# Side-chain replacements in a nanobody against the LexA repressor

Target, the LexA repressor from Enterobacteriaceae: MEYSVEDARQMFNGRKQEQIRIINVRGDSMSGTIEPGDLLFVDISVQHFDGDGIYAFIYDDTSHVKRLQKMKDKLLVISDNPTYRPWEPIEKEEMNKIFVFGKVIGSMPQTYRKHG

Starting nanobody (VHH): EVQLVESGGGVVQPGGSLRLSCAASGFTAEVILSYWYRQAAGIERELIASINVRGRINYVDSVKGRFTISRDNSENTMYLQMNSLRAEDTGLYYCAKYVLAPIGPQPLGVTVVKVWGQGTLVTVSS

Computed backbone of the complex, before any changes:
Amino acid sequence: MEYSVEDARQMFNGRKQEQIRIINVRGDSMSGTIEPGDLLFVDISVQHFDGDGIYAFIYDDTSHVKRLQKMKDKLLVISDNPTYRPWEPIEKEEMNKIFVFGKVIGSMPQTYRKHG
Amino acid sequence: EVQLVESGGGVVQPGGSLRLSCAASGFTAEVILSYWYRQAAGIERELIASINVRGRINYVDSVKGRFTISRDNSENTMYLQMNSLRAEDTGLYYCAKYVLAPIGPQPLGVTVVKVWGQGTLVTVSS
């Protein structure tokens, strides 16, 4: 299936523009999937885990963008950059400590050219 | 840019009630998660209650059934109703919020910022 710029806008038709926020990636923990400097398109109407995917969330008083994956009674928090240590899984009893504020639905590389 | 001001603290007898307020000001900041914390002398701040933008609420066990978090979006204000107060509830009570703060010229561009209030003192006298 091929898309133009107009077709990319149609991908948001099931989501209103007020549901989407754009967040710049600052860290490299998702490198290989999302690179530092990329623009993340985040659906902020998603405020809980709603299937495996990449999420924006608050945990341990810090904001994060990581891959979340359900595994039985645990939530795995995965950095796609393999140089990062895996998190200890979030146990069922601790799931109220993770506060999802959005699901990443896409990303866009942002090119910066340094001329100095 | 976003400022939080707590009020409603004071001195109360055991078994009494207080209602704390957290007024927020700041343009275009969207709140994604709000908290109440407390800090007794000599110990670290303790998260006691939270509410997200959809109204999902969490409490720590020590306050469940006694404390109620709520909000009034028309006044941009969050509340903590504290009932059946005990001596161990004495401390400095803070509100905090995670907000999406606008950045740059991008119309939808935001960054996540945590903002704290200065605290309001609650004393439950024995």
């Amino acid at each position: 299936m091929e898309y133009s710029v107009e077709d990319a806008r149609q991908m948001f038709n099931g989501r209103k523009q007020e549901q989407i926020r754009i967040i710049n990636v600052r860290g490299d923990s998702m490198s290989g999937t999302i690179e530092p400097g990329d623009l993340l398109f985040v659906d902020i109407s998603v405020q809980h885990f709603d299937g495996d995917g990449i999420y924006a969330f608050i945990y341990d008083d810090t904001s994060h963008v990581k891959r979340l994956q359900k595994m039985k009674d645990k939530l795995l928090v995965i950095s796609d950059n393999p140089t990062y240590r895996p998190w200890e899984p979030i146990e069922k009893e601790e799931m109220n400590k993770i506060f999802v504020f959005g699901k990443v639905i896409g990303s866009m590389p942002q090119t910066y050219r340094k001329h100095g | 840019e976003v400022q939080l001001v707590e009020s409603g603290g004071g001195v109360v007898q055991p078994g009494g009630s207080l209602r704390l307020s957290c007024a927020a000001s700041g343009f275009t900041a969207e709140v994604i998660l709000s908290y109440w914390y407390r800090q007794a002398a000599g110990i670290e701040r303790e998260l006691i209650a939270s509410i997200n933008v959809r109204g999902r609420i969490n409490y720590v066990d020590s306050v469940k059934g006694r404390f109620t978090i709520s909000r009034d979006n028309s006044e941009n204000t969050m509340y903590l109703q504290m009932n059946s107060l005990r001596a161990e509830d004495t401390g400095l009570y803070y509100c905090a919020k995670y907000v999406l703060a606008p950045i740059g010229p991008q119309p939808l561009g935001v960054t996540v910022v945590k903002v704290w209030g200065q605290g309001t003192l609650v004393t439950v006298s024995s």

The site lay mostly on LexA's strands. Target Ile58, Phe99 and Phe101 formed a hydrophobic patch, with Asp61 and Gln47 on nearby loops, while the strand carrying target Arg21 and Ile22 paired with the backbone of the binder's CDR3. Numbering here is sequential along each chain, not by an antibody scheme.

All structures and binding effects below were predicted by computation, and none was measured in a lab. Each mutant was made from, and compared with, the best design up to that point, called the template. Replacements always refer to the binder.

## Around target Asp61 and Ile58

The first mutant combined p.Asn58Ser in CDR2 with p.Lys114Tyr in CDR3. Binder Asn58 had only grazed target Asn96 and Phe99, whereas Lys114 had rested against target Asp61 and formed a salt bridge with it. Compared with the template, this binder showed a predicted loss of affinity. It could not be placed reliably on LexA, so there were no new contacts to inspect. Losing the charge pair was a plausible cause, but this mutant could not separate the two replacements.

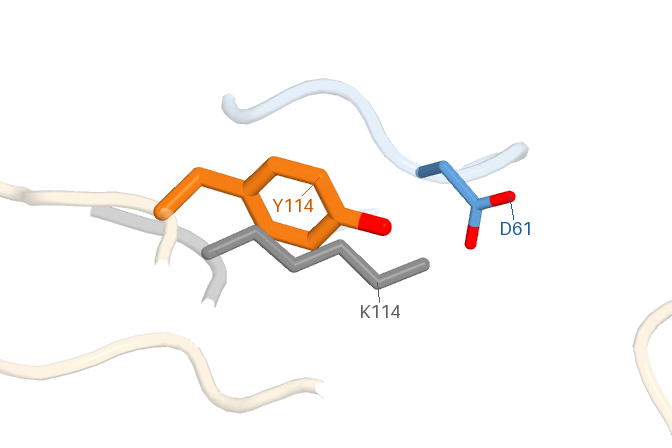
Close-up of p.Lys114Tyr, with the old side chain in gray, the new one in orange and target Asp61 in blue. The close-ups each come from a single predicted structure, whose polar contacts are dashed; the discussion ignores those that don't recur across predictions.

In CDR1, p.Leu33Trp enlarged a side chain that had lain against target Ile58 and Phe99. In this variant, modelled binding was about as strong as in the template. The tryptophan kept target Phe99, left Ile58 and hydrogen-bonded to the backbone of Val100. Binder Asn52 gained a hydrogen bond to target Gln47, while binder Val53 and Val110 lost their packing on target Gln47 and Ile23, respectively. Gains and losses probably cancelled, and leucine stayed.

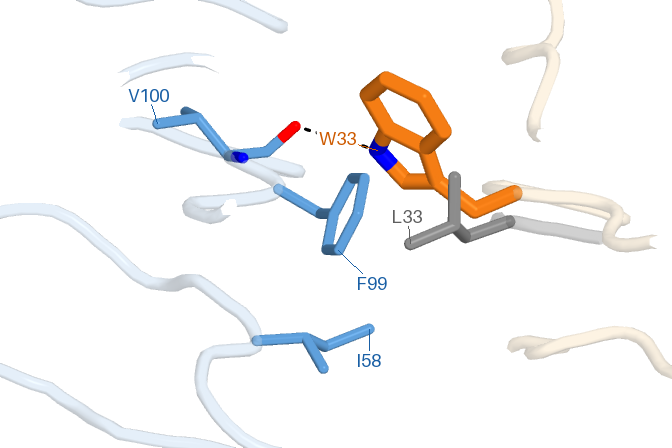
The p.Leu33Trp replacement with target Ile58, Phe99 and Val100.

The replacement p.Lys114Pro changed only the lysine paired with target Asp61. When it was introduced, predicted binding weakened, and again no trustworthy pose emerged. Proline could have distorted the backbone, but both mutants lacking this lysine had fared worse, which suggested that a positive charge opposite the aspartate mattered.

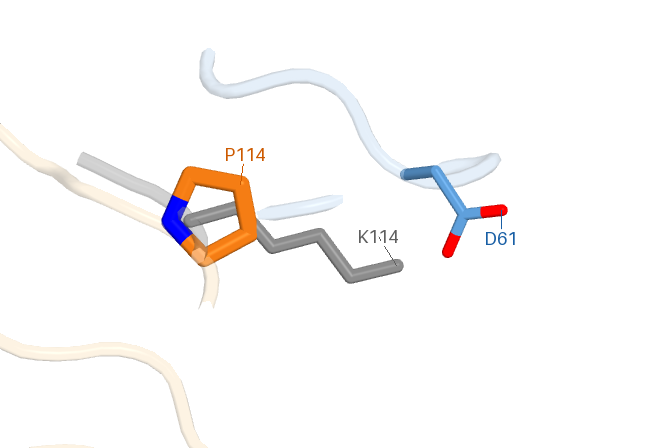
The p.Lys114Pro replacement beside target Asp61.

Also in CDR3, p.Tyr98Met removed a tyrosine that had touched target Ile58 and hydrogen-bonded to the Asp61 side chain and the backbone of Asp61 and Thr62. It made predicted binding stronger, and this mutant became the template. Methionine kept only the contact with target Ile58, but other binder residues engaged: Tyr35 hydrogen-bonded to target Asp61, Asn58 did so to target Asn96, and Arg56 settled on target Phe99. Binder Leu100 lost touch with target Ile44. A slimmer side chain may have let the whole binding face seat better, outweighing the tyrosine's hydrogen bonds.

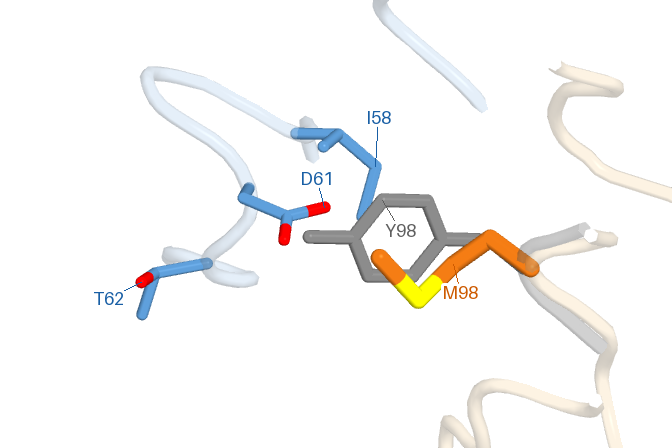
The p.Tyr98Met replacement with target Ile58, Asp61 and Thr62.

## The hydrophobic patch and the Ile22 strand of LexA

The next mutant paired p.Arg56Asp with p.Leu108Met. Binder Arg56 had lain along target Asn96 and Phe99 and hydrogen-bonded to the backbone of target Ile98. Binder Leu108 had nestled among target Phe12, Gln17, Ile20 and Ile22, with a backbone hydrogen bond to Ile22. Relative to the template, the double mutant showed essentially no change in computed affinity and was not kept. The aspartate found no stable partner, while the methionine retained target Phe12, Ile22 and the backbone bond. Unless the two effects offset each other, the arginine's contacts probably contributed little.

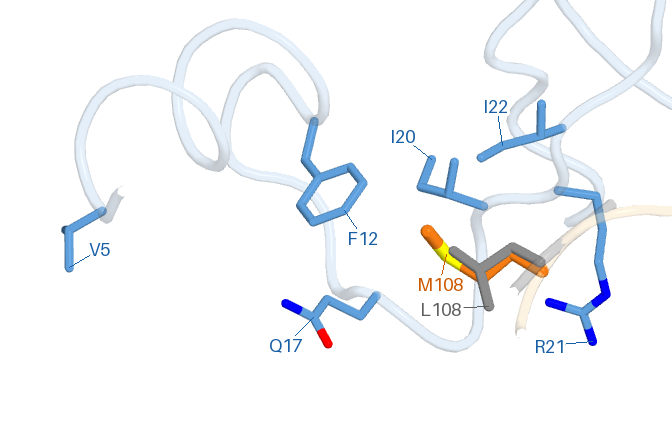
The p.Leu108Met replacement among target residues including Phe12, Gln17, Ile20 and Ile22.

With p.Leu33Val, the leucine lying on target Ile58 and Phe99 was shortened. In this variant, the predicted interaction was about as strong as in the template, which stayed unchanged. Valine reached only target Phe99, and binder Arg56 slipped off that ring. Since both valine and tryptophan were tolerated, hydrophobic contact with the phenylalanine seemed to be enough here, whatever the size.

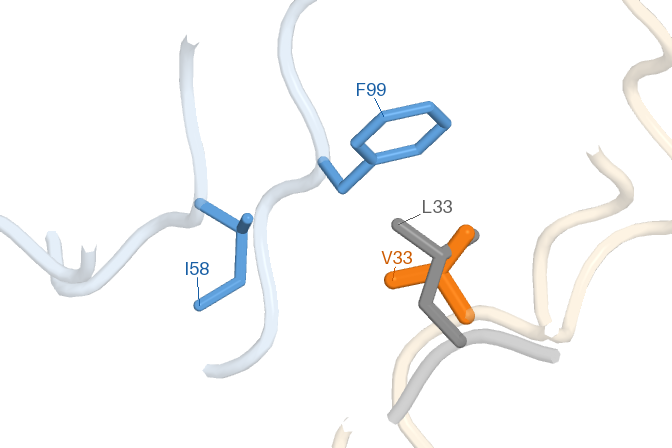
The p.Leu33Val replacement with target Ile58 and Phe99.

Another pair was p.Ile32Leu with p.Arg56Ile. Binder Ile32 had contacted target Ile58 and Phe101, and binder Arg56 had met target Asn96, Phe99 and the Ile98 backbone. When both were introduced, modelled binding stayed about the same, and neither was carried forward. The leucine reproduced the old contacts, as might be expected of an isomer, while the new isoleucine at position 56 made no lasting contact. Again the arginine looked dispensable.

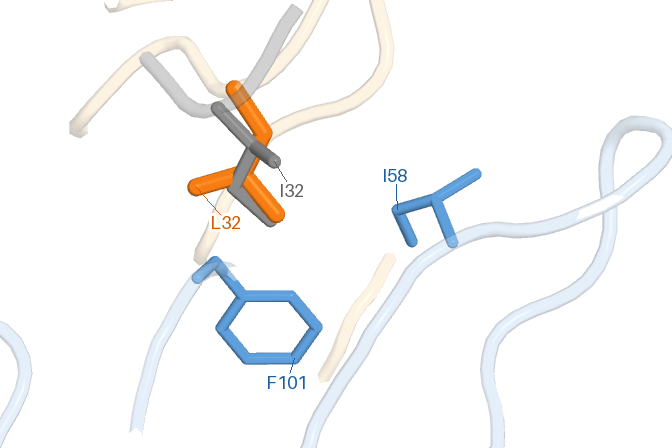
The p.Ile32Leu replacement with target Ile58 and Phe101.

Back in CDR3, p.Met98His exchanged the methionine that had rested on target Ile58. It made computed binding stronger and was taken into the template. Histidine packed against both target Ile58 and Asp61. Binder Arg54 regained a hydrogen bond to the backbone of target Ser45, and binder Leu100 returned to target Ile44, although binder Tyr35 lost its hydrogen bond to target Asp61. A compact polar ring plausibly suited this boundary between hydrophobic and acidic surface better than either methionine or the longer tyrosine.

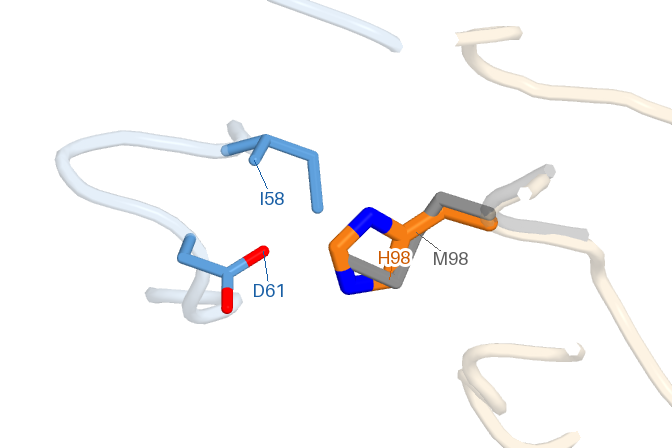
The p.Met98His replacement with target Ile58 and Asp61.

Then p.Ser50Val and p.Gly109His were made together. Binder Ser50 had only brushed target Phe99, and binder Gly109 had hardly reached target Ile22. Against the template, the binder carrying both showed a predicted gain in affinity, and both were kept. The valine packed against target Phe99. The histidine lay on target Ile22 and hydrogen-bonded to target Asn24, while binder Leu108 gave up its packing on that isoleucine. Each replacement appeared to fill underused space, but neither was tested alone, so the credit could not be divided.

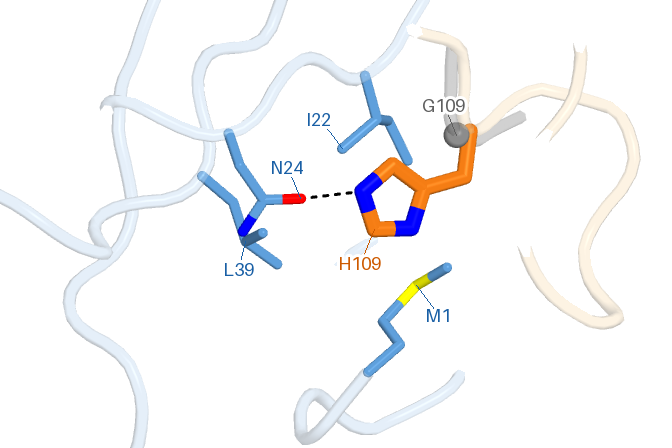
The p.Gly109His replacement with target Met1, Ile22, Asn24 and Leu39.

## CDR1 opposite target Phe101 and Ile58

The replacement p.Ile32Asp put a carboxylate where isoleucine had leaned on target Phe101. In this mutant, predicted binding was weaker than in the template. The aspartate held no steady contact, and binder Val31 took up packing on the phenylalanine. Binder Arg54 lost its bond to the target Ser45 backbone, and binder Arg56 let go of target Ile98 and Phe99. The likely problem was the cost of stripping water from a charge beside a hydrophobic patch.

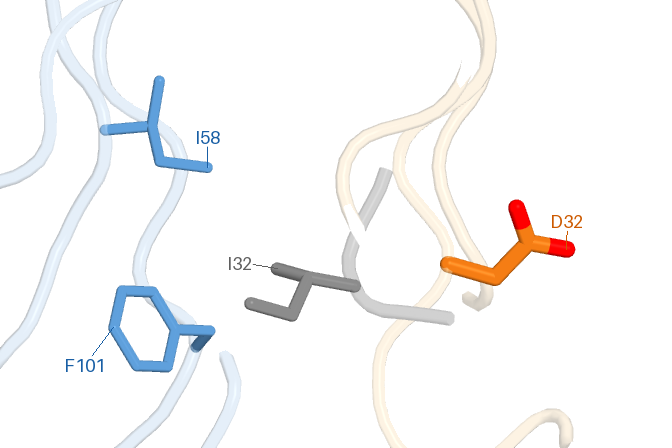
The p.Ile32Asp replacement with target Ile58 and Phe101.

Nearby, p.Tyr35Trp enlarged a residue that had only skimmed target Ile58 and Asp61. When it was introduced, modelled binding weakened. Yet the tryptophan packed on both residues, and binder Ile32 gained contact with target Ile58. The contacts did not explain the loss, a reminder that added packing need not improve a design.

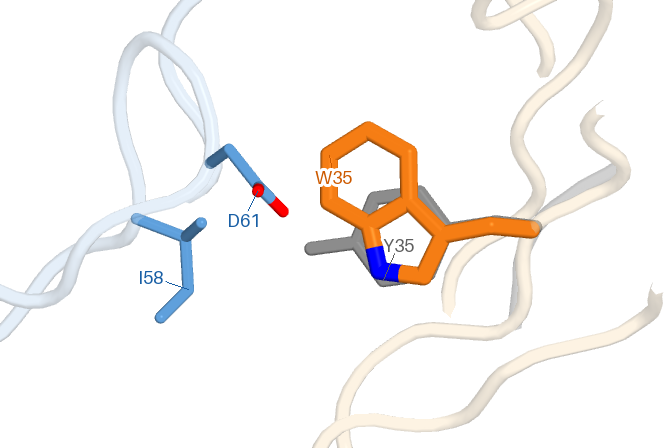
The p.Tyr35Trp replacement with target Ile58 and Asp61.

## Around target Gln47, Phe101 and Arg21

In CDR2, p.Arg54Ser cut back an arginine that had hydrogen-bonded to the backbone of target Ser45 and lain against target Gln47. It made no real difference to predicted binding and was not adopted. Serine had no persistent contact with LexA, so the arginine's interactions were probably worth little, perhaps because water could satisfy the same groups.

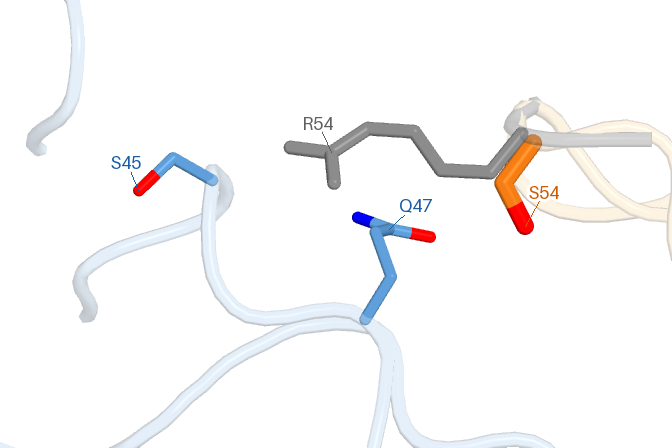
The p.Arg54Ser replacement with target Ser45 and Gln47.

With p.Arg54Gln, the same arginine beside target Ser45 and Gln47 became a neutral amide. Compared with the template, this binder showed about the same computed affinity, so arginine stayed. Glutamine preserved the packing on target Gln47 without the backbone hydrogen bond. Together with the serine result, this suggested that neither length nor charge was essential here.

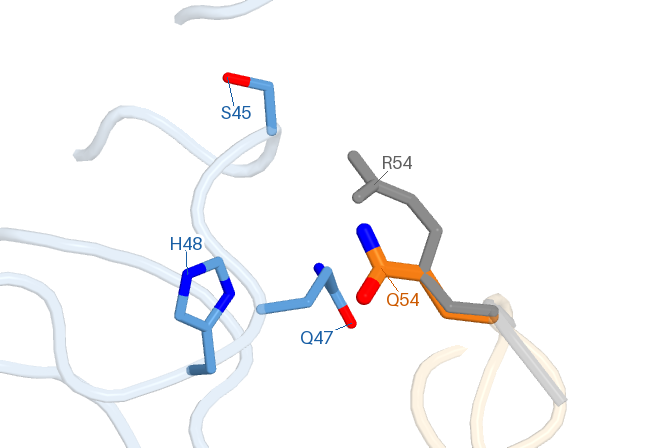
The p.Arg54Gln replacement with target Ser45, Gln47 and His48.

The replacement p.Ile32Tyr put an aromatic ring in place of the isoleucine on target Phe101. In this variant, predicted binding was far weaker than in the template. The tyrosine touched target Phe101 and extended to target Gln47. Binder Val53 lost its contact with that glutamine, and binder Arg54 gained a hydrogen bond to target His48. The ring was probably too bulky and disturbed the seating of CDR2. Read alongside leucine and aspartate, it pointed to a need for a medium-sized aliphatic residue.

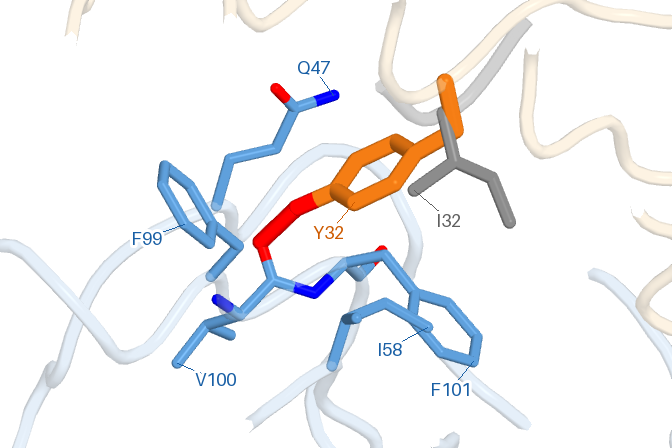
The p.Ile32Tyr replacement with target Gln47, Ile58, Phe99, Val100 and Phe101.

In CDR1, p.Glu30Ile removed a glutamate that had formed a salt bridge with target Arg21. When it was introduced, expected binding stayed about the same, and the template was retained. Isoleucine packed against target Arg21 and Ile44, and binder Asn58 gained a hydrogen bond to the backbone of target Asn96. These contacts may have made up for the lost charge pair.

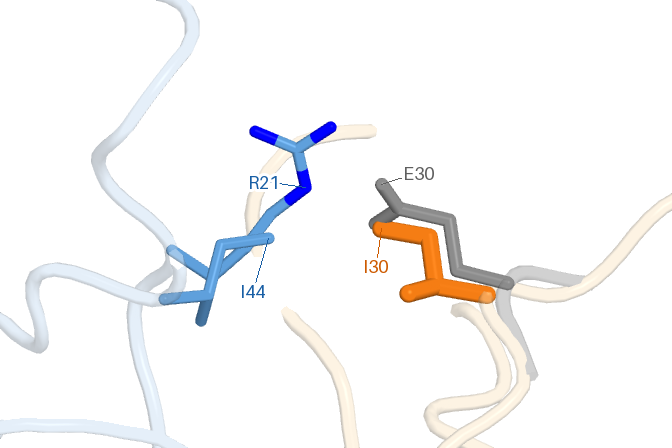
The p.Glu30Ile replacement with target Arg21 and Ile44.

## The whole interface

The best design of the series differed from the start by p.Ser50Val, p.Tyr98His and p.Gly109His. It ranked far above the starting nanobody in predicted binding, and its interface was modelled with confidence.

Its sequence: EVQLVESGGGVVQPGGSLRLSCAASGFTAEVILSYWYRQAAGIERELIAVINVRGRINYVDSVKGRFTISRDNSENTMYLQMNSLRAEDTGLYYCAKHVLAPIGPQPLHVTVVKVWGQGTLVTVSS

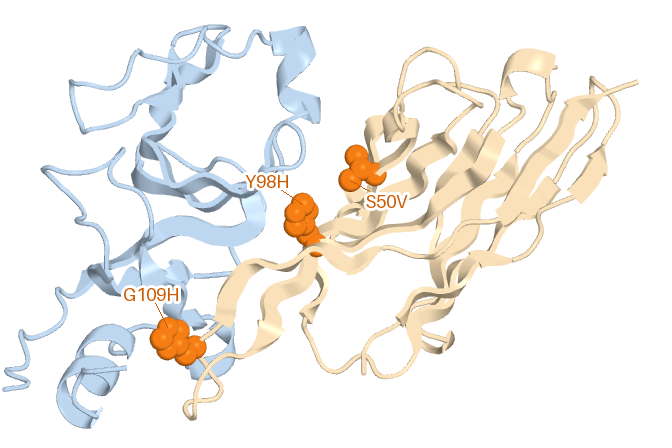
The final complex, with LexA in pale blue, the nanobody in pale orange and the side chains that differ from the start as orange spheres.

The predictions favored a binder that covered target Ile58, Phe99 and Phe101 with modest hydrophobic side chains, here binder Ile32, Leu33, Val50 and Val112. Beside target Asp61, they favored a compact histidine at binder position 98 and a positive lysine at 114, with the binder's framework Tyr37 adding a hydrogen bond. Along the target Ile22 strand, binder Leu108 and Val110 supplied backbone pairing. Binder His109, favored jointly with Val50, added packing there and a hydrogen bond to target Asn24.

Binder positions 30, 33 and 54 tolerated quite different side chains, as did 56 within double mutants. The predictions argued against an acidic or large aromatic residue at 32, tryptophan at 35, a return to tyrosine at 98, and giving up the lysine at 114.